Minibinder mutations against a Streptosporangium STAS domain-containing protein

Target, the STAS domain-containing protein from Streptosporangium: MSHFSVSVTDYCDCSVIALDGDLDVLSVPLLQQVLGDTLARGRTHLVIDAAKLTFCDSTGIWALAEGHRRAAAAGGRLTLAYVHGVLKRLLEITRQAGLLPLDVEFITTLEW

Starting binder: SKSEVKRLVKDLKSAVEGGDFEEAAITVQELLFELRSPKTLKAYLKANRINKLVMKILLLESGEEPGPVEVDMAEFNAIFAELEADVEALQ

The two are predicted to dock like this:
Amino acid sequence: MSHFSVSVTDYCDCSVIALDGDLDVLSVPLLQQVLGDTLARGRTHLVIDAAKLTFCDSTGIWALAEGHRRAAAAGGRLTLAYVHGVLKRLLEITRQAGLLPLDVEFITTLEW
Amino acid sequence: SKSEVKRLVKDLKSAVEGGDFEEAAITVQELLFELRSPKTLKAYLKANRINKLVMKILLLESGEEPGPVEVDMAEFNAIFAELEADVEALQ
Repeated sequence: MSHFSVSVTDYCDCSVIALDGDLDVLSVPLLQQVLGDTLARGRTHLVIDAAKLTFCDSTGIWALAEGHRRAAAAGGRLTLAYVHGVLKRLLEITRQAGLLPLDVEFITTLEW
Repeated sequence: SKSEVKRLVKDLKSAVEGGDFEEAAITVQELLFELRSPKTLKAYLKANRINKLVMKILLLESGEEPGPVEVDMAEFNAIFAELEADVEALQ
């Protein structure tokens, strides 16, 4: 049964968290667990690899924003890689709906 | 709250019926956020089907996706009927 999956790869200066599938209320708990475990290991520079992310909604965007706030509080950051049109549009819509804190920054584009 | 969710569903339905899919996109994100608890999962799943339809339309209208812009109101109406029933059943 194909669902949401998360994999983590640690590099020298960051940890890449690759998302595969839909990021929504059903899958957010897995993402939150992986983010928490990664931060607890002292990895504070996080890259979300969205290349295989097929869909996302405001609950997913909120979870990413909270991950960024947690990484920033630990002295790091969370960035988004391979942001495609669907995710880019959802980030804009979610901000317009007032569901993102104004201080959250997502760095988009760049191939990993 | 149930009353806020009912208002958002009404607003979403009106936006879709009026062809204002940018407003629909904003409204459905607010609705999904209100429905994020386990107690509201059935309604969430229906609202998320609306979300996917609205997003597809927006991407087609902007040219970010190739193809004709087609709006299937029968599909929207069927999902709204299910969503409204799930919302009415909330505590």

All structures and binding changes here come from computer modelling, and none is measured.

1. N51V changes a residue on binder helix 3 that lies against target F55. The mutant comes out behind in the prediction, so the starting binder remains the parent sequence. Valine still meets F55, but binder M55 leaves that ring and binder L41 leaves target L26, while new contacts form with target D57 and G85. A β-branched side chain is a poor helix former and may shift how this helix sits.

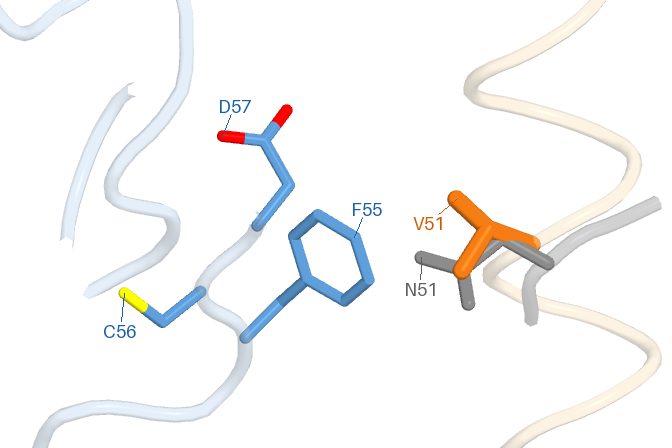
N51V beside target F55, C56 and D57, with the old side chain in gray, the new one in orange and target residues in blue. Here and below, any dashes link polar atoms that lie close in one sampled model; the text follows the consensus of the predictions, so the two can differ.

2. L58K replaces a helix 3 leucine that only grazes target R89 and I93. In the prediction it falls far behind the parent sequence and is dropped. The mutant cannot be placed reliably on the target, so there are no new contacts to read. A positive charge may be unwelcome between an arginine and an isoleucine, or the leucine may support the binder's own fold.

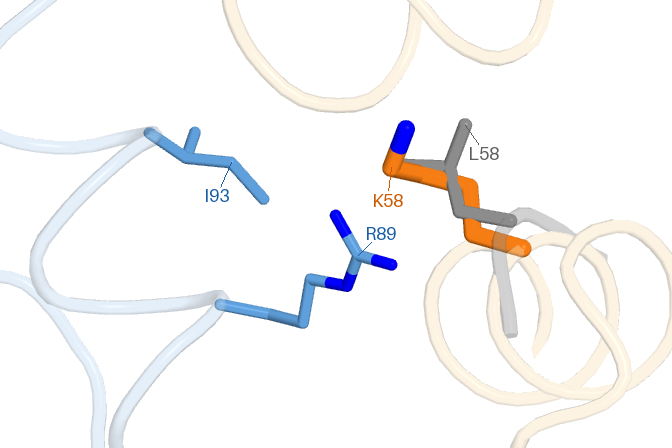
L58K with target R89 and I93.

3. F33K puts a lysine on helix 2 in place of a ring that rests on target W62 and L99. The prediction is about level, and the parent sequence keeps F33. Lysine finds no lasting partner, and binder Q29 loses part of its hold on target S58. Meanwhile binder N48 gains a hydrogen bond to target D57 and binder M55 reaches target I93, which may offset the losses.

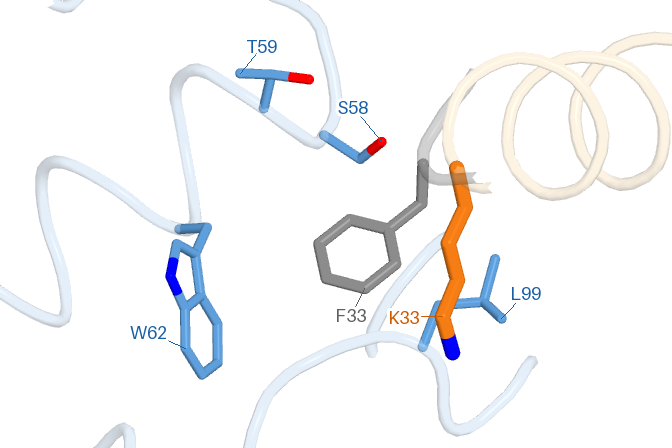
F33K with target S58, T59, W62 and L99.

4. E64L removes a binder loop glutamate that forms a salt bridge with target R89. This mutant comes out behind in the prediction and is set aside. Leucine only brushes target G85; elsewhere, binder L59 meets target V86 and binder L32 leaves target D57. The lost charge pair could matter, but so could placing a hydrophobic side chain on a loop that is probably exposed to water.

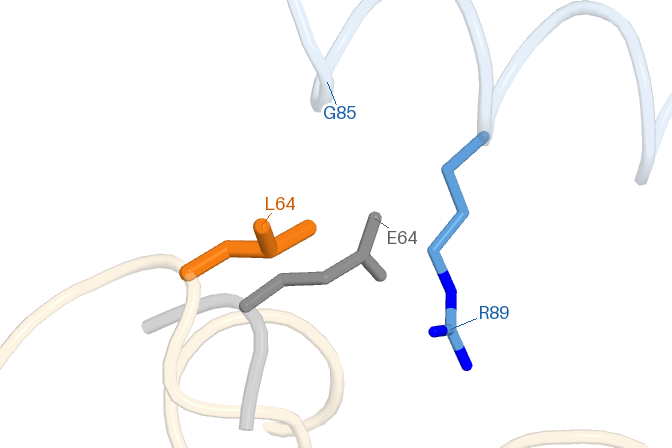
E64L near target G85 and R89.

5. E30I changes a helix 2 glutamate that lies just within reach of target A97 and L99. It comes out ahead in the prediction and becomes the parent sequence. Isoleucine now packs against A97. Both target side chains are nonpolar and offer a carboxylate no partner, so a hydrocarbon probably suits this patch better.

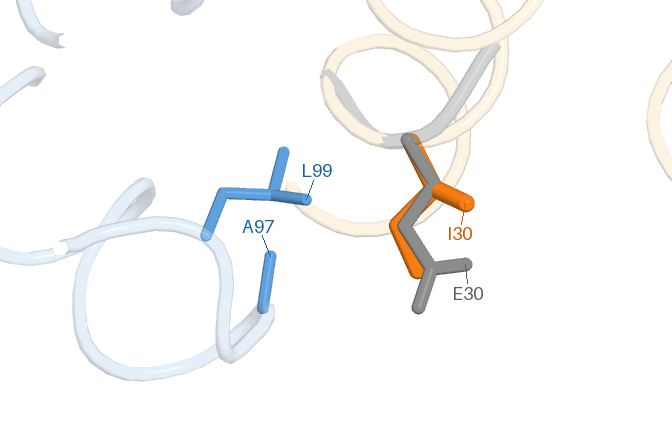
E30I with target A97 and L99.

6. N48R lengthens a helix 3 residue that has only glancing contact with target D24, F55 and D57. The prediction puts the mutant ahead, and the parent sequence is now E30I/N48R. Arginine forms a salt bridge with D24. Its reach and positive charge likely let it use an acidic target loop that the short, neutral asparagine hardly engages.

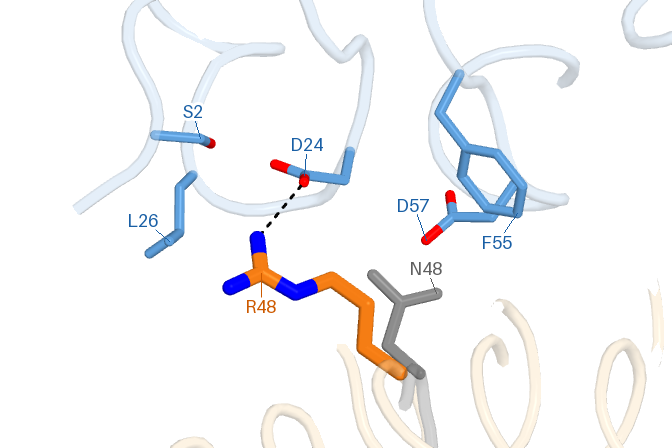
N48R among target S2, D24, L26, F55 and D57.

7. L53K alters a helix 3 leucine with no consistent target contact. The mutant comes out about even in the prediction and is not kept. Lysine has no consistent contact either, suggesting that this position lies outside the interface and tolerates a charge.

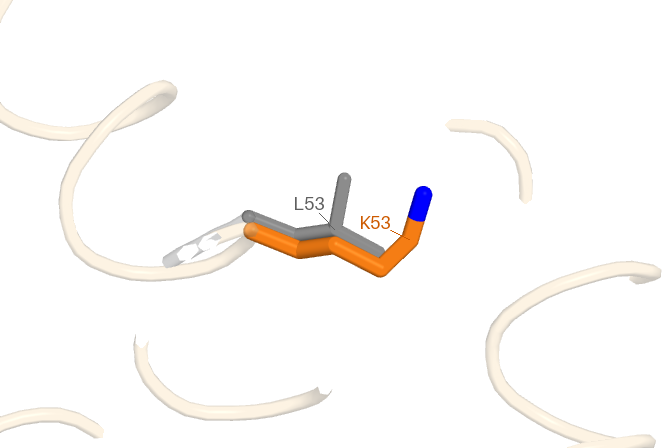
L53K, with no target residue close enough to be drawn.

8. I26V shortens a helix 2 side chain that sits against target A97. It is neither ahead nor behind in the prediction, so I26 stays. Valine keeps the A97 contact and adds target Q96. Either branched, nonpolar residue seems able to cover this spot.

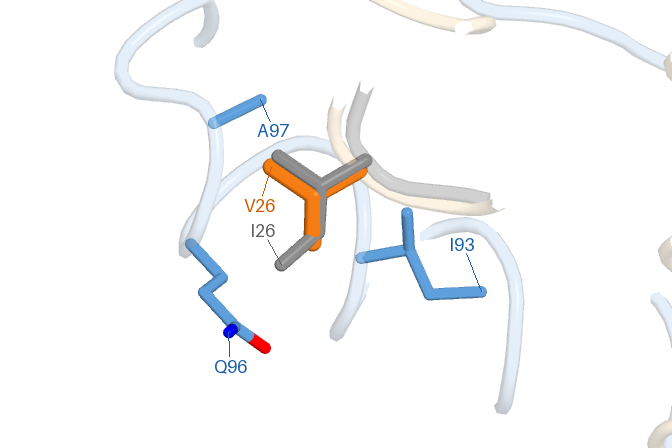
I26V beside target I93, Q96 and A97.

9. L58R returns to the binder leucine at the edge of target R89 and I93. The mutant lands behind in the prediction, and the parent sequence is unchanged. Arginine only skims I93, while binder N51 loses target F55 and binder M55 loses R89. Since lysine also does badly here, a positive charge near R89 or the loss of leucine's nonpolar bulk may unsettle helix 3.

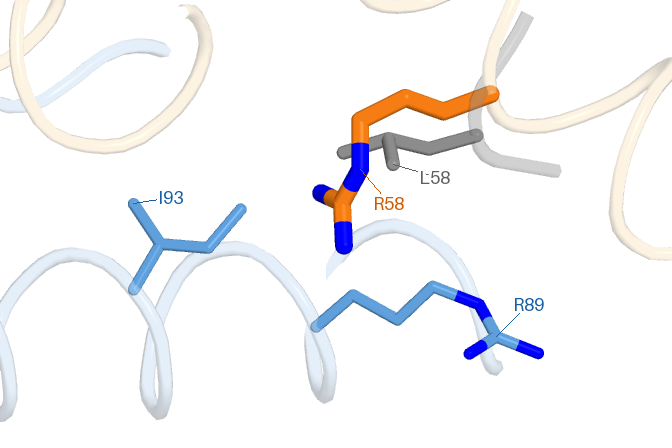
L58R with target R89 and I93.

10. Y44L replaces a helix 3 tyrosine that packs against target V25 and hydrogen-bonds to both the V25 backbone and target D57. The prediction leaves it far behind, and Y44 is retained. Leucine still touches V25 but makes neither hydrogen bond, and binder L41 and N51 lose target L26 and F55, respectively. Tyrosine probably anchors this part of the helix by pairing a broad ring with a hydroxyl that can both donate and accept hydrogen bonds.

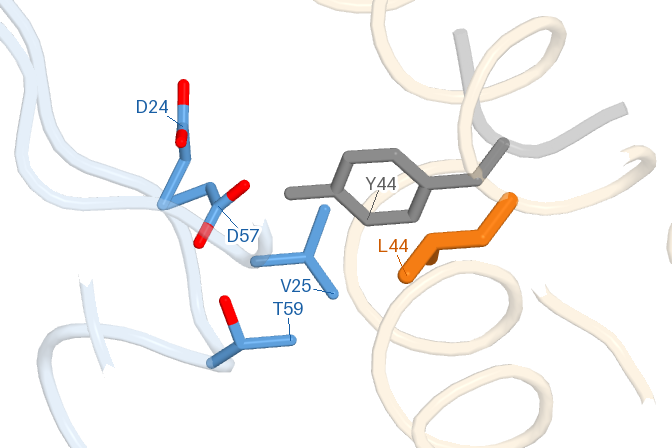
Y44L among target D24, V25, D57 and T59.

11. S62A takes the hydroxyl off a helix 3 serine that lightly touches target R89. Mutant and parent sequence come out roughly level in the prediction, and serine stays. Alanine's contact is just as faint. The salt bridge from binder E64 to R89 disappears at no evident cost, which suggests that its loss alone does not explain E64L.

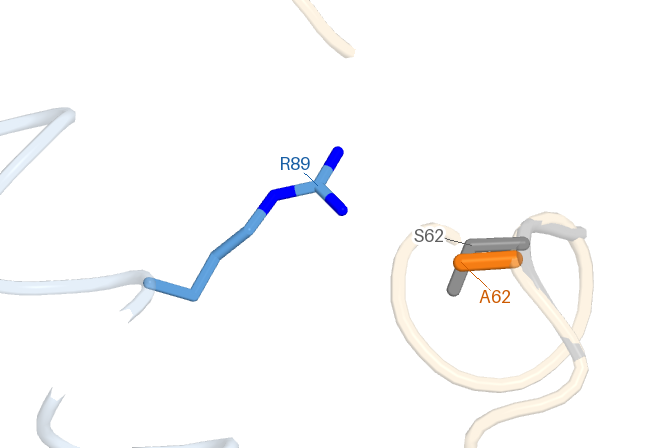
S62A next to target R89.

12. L41M changes a helix 3 leucine that leans on target L26. The prediction is essentially a tie, so the mutation is not carried forward. Methionine reaches both V25 and L26 of the target, binder M55 and L59 pick up target V86 and G85, and binder E64 again loses its salt bridge. Both nonpolar side chains appear adequate, and the added contacts bring no net gain.

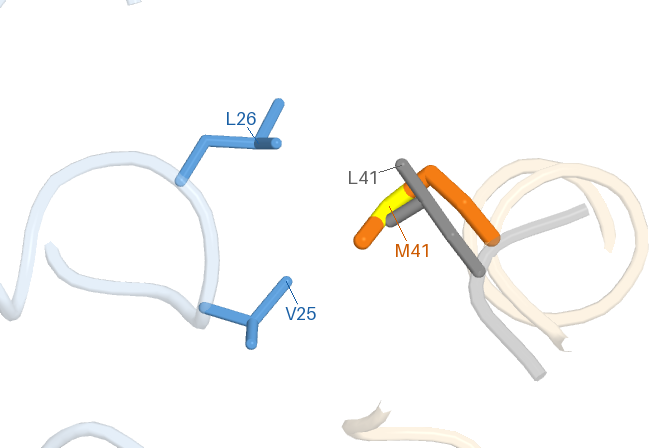
L41M with target V25 and L26.

13. R48I replaces the binder arginine that pairs with target D24. It comes out behind in the prediction, and the parent sequence keeps R48. Isoleucine lies against target D57, putting hydrocarbon beside a carboxylate, and contacts elsewhere are both gained and lost. Arginine has now beaten a polar and a nonpolar neutral residue, supporting the idea that the charge pair is what helps.

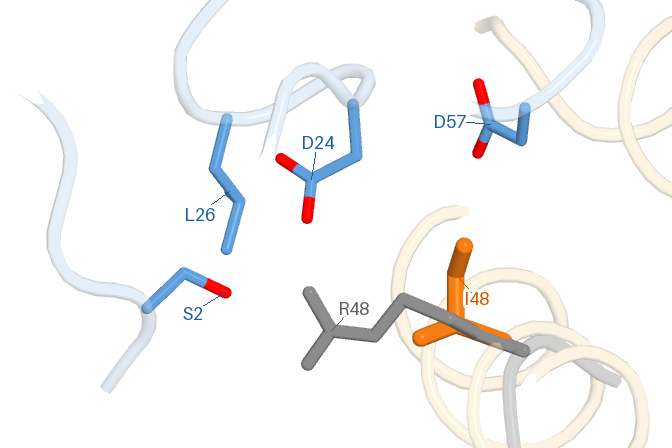
R48I among target S2, D24, L26 and D57.

14. Q29N shortens a helix 2 glutamine that packs against target S58 and L90. Its backbone hydrogen-bonds to S58, and its side chain to the S58 backbone. The mutant comes out far ahead in the prediction, making Q29N/E30I/N48R the parent sequence. Asparagine keeps those interactions and adds target L99. Binder I26 gains target I93 and binder F33 gains target S58 and T59, although binder E64 loses its salt bridge. Making the same hydrogen bonds with a different geometry may let the neighbouring helix 2 residues seat better.

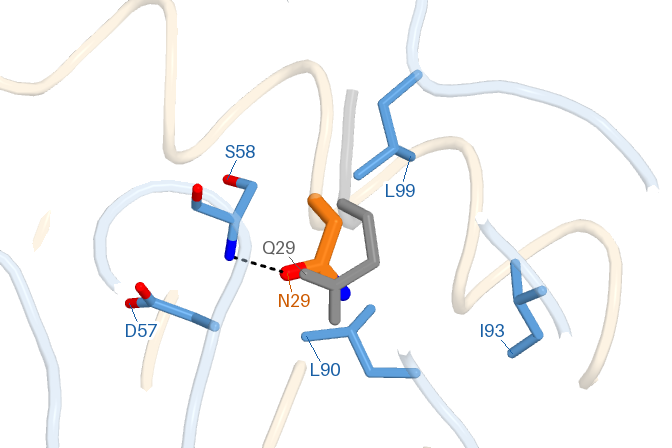
Q29N with target D57, S58, L90, I93 and L99.

15. L59Y enlarges a helix 3 leucine that rests on target G85. In the prediction this mutant ends up far behind, and it is discarded. Tyrosine lies on target V86 instead, and the changes extend to helix 2: binder N29 trades target L90 for I93, and binder I30 trades target L99 for A97. The ring may be too bulky for a close approach to glycine, shifting the binder across the site.

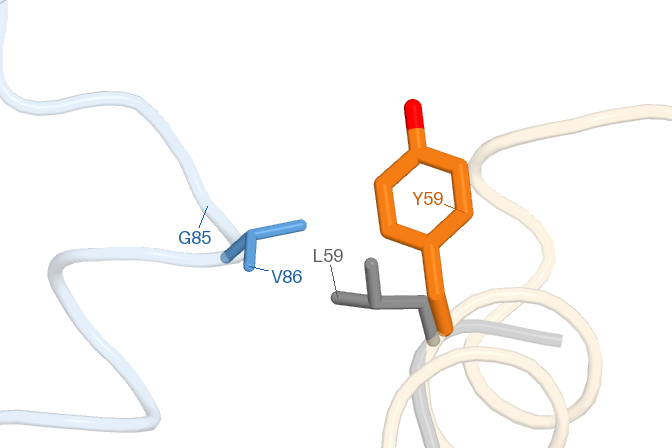
L59Y beside target G85 and V86.

16. N29Y puts a ring in place of the binder asparagine that hydrogen-bonds to target S58 and touches target L90 and L99. The two come out about even in the prediction, so N29 stays. Tyrosine keeps the hydrogen bond made by its own backbone, loses the one to the S58 backbone, and adds packing with target I61 and T94. Broader packing may repay the lost bond. Because a large residue does as well, small size alone cannot explain asparagine's advantage over glutamine.

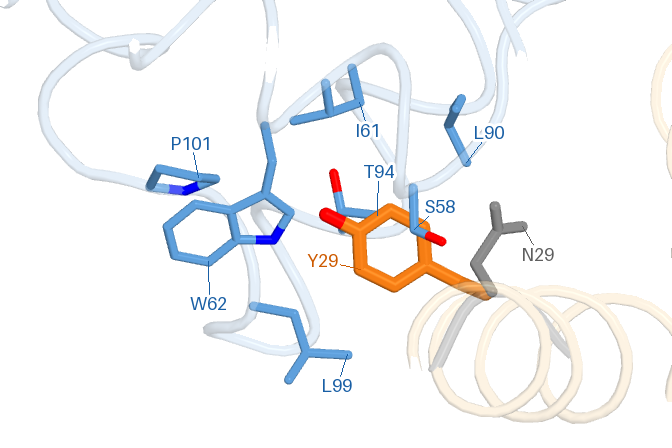
N29Y among target S58, I61, L90, T94 and L99.

17. F33A removes the ring from a binder residue that now contacts target S58, T59, W62, P101 and L102, and whose backbone hydrogen-bonds to S58. The prediction places it far behind, and F33 is kept. Alanine only grazes S58, probably leaving a largely nonpolar surface uncovered. The level result for F33K comes from an earlier parent sequence in which the ring touches less of the target. The ring may have grown more important since then, or lysine's long chain may substitute in a way that alanine cannot.

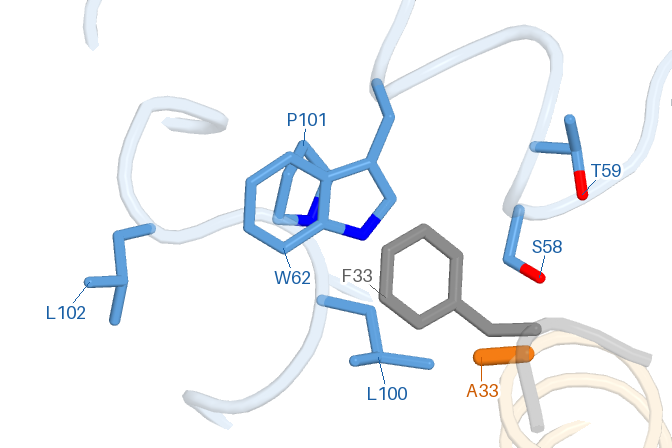
F33A with target S58, T59, W62, P101 and L102.

The best design is Q29N/E30I/N48R, which has a confidently modelled interface and comes out far ahead of the starting binder in the prediction: SKSEVKRLVKDLKSAVEGGDFEEAAITVNILLFELRSPKTLKAYLKARRINKLVMKILLLESGEEPGPVEVDMAEFNAIFAELEADVEALQ

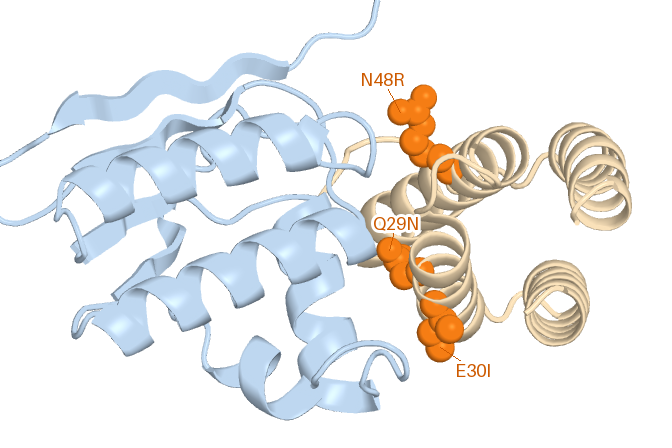
The whole final complex, with the target in pale blue, the binder in pale orange and the side chains changed by Q29N/E30I/N48R as orange spheres.

The predictions favor a binder whose helix 2 hydrogen-bonds to target S58 and covers the nonpolar surface nearby. At binder position 29, asparagine does much better than glutamine, and tyrosine does about as well as asparagine. Around it, the favored side chains are hydrophobic: isoleucine or valine at 26, isoleucine rather than glutamate at 30, and phenylalanine at 33 against target W62, P101 and L102.

On helix 3, they favor polar partners for the target's acidic loops: tyrosine at 44 for target D57 and the V25 backbone, and arginine at 48 for target D24. Binder position 41 accepts leucine or methionine. Binder K52 pairs with target D22 and binder M55 lies on target V86, R89 and L90, though neither is tested by mutation.

The binder changes to avoid, by these predictions, are alanine at 33, leucine at 44, a positive charge at 58 and a bulky tyrosine at 59. Putting a branched hydrocarbon in place of binder R48, N51 or E64 also weakens predicted binding.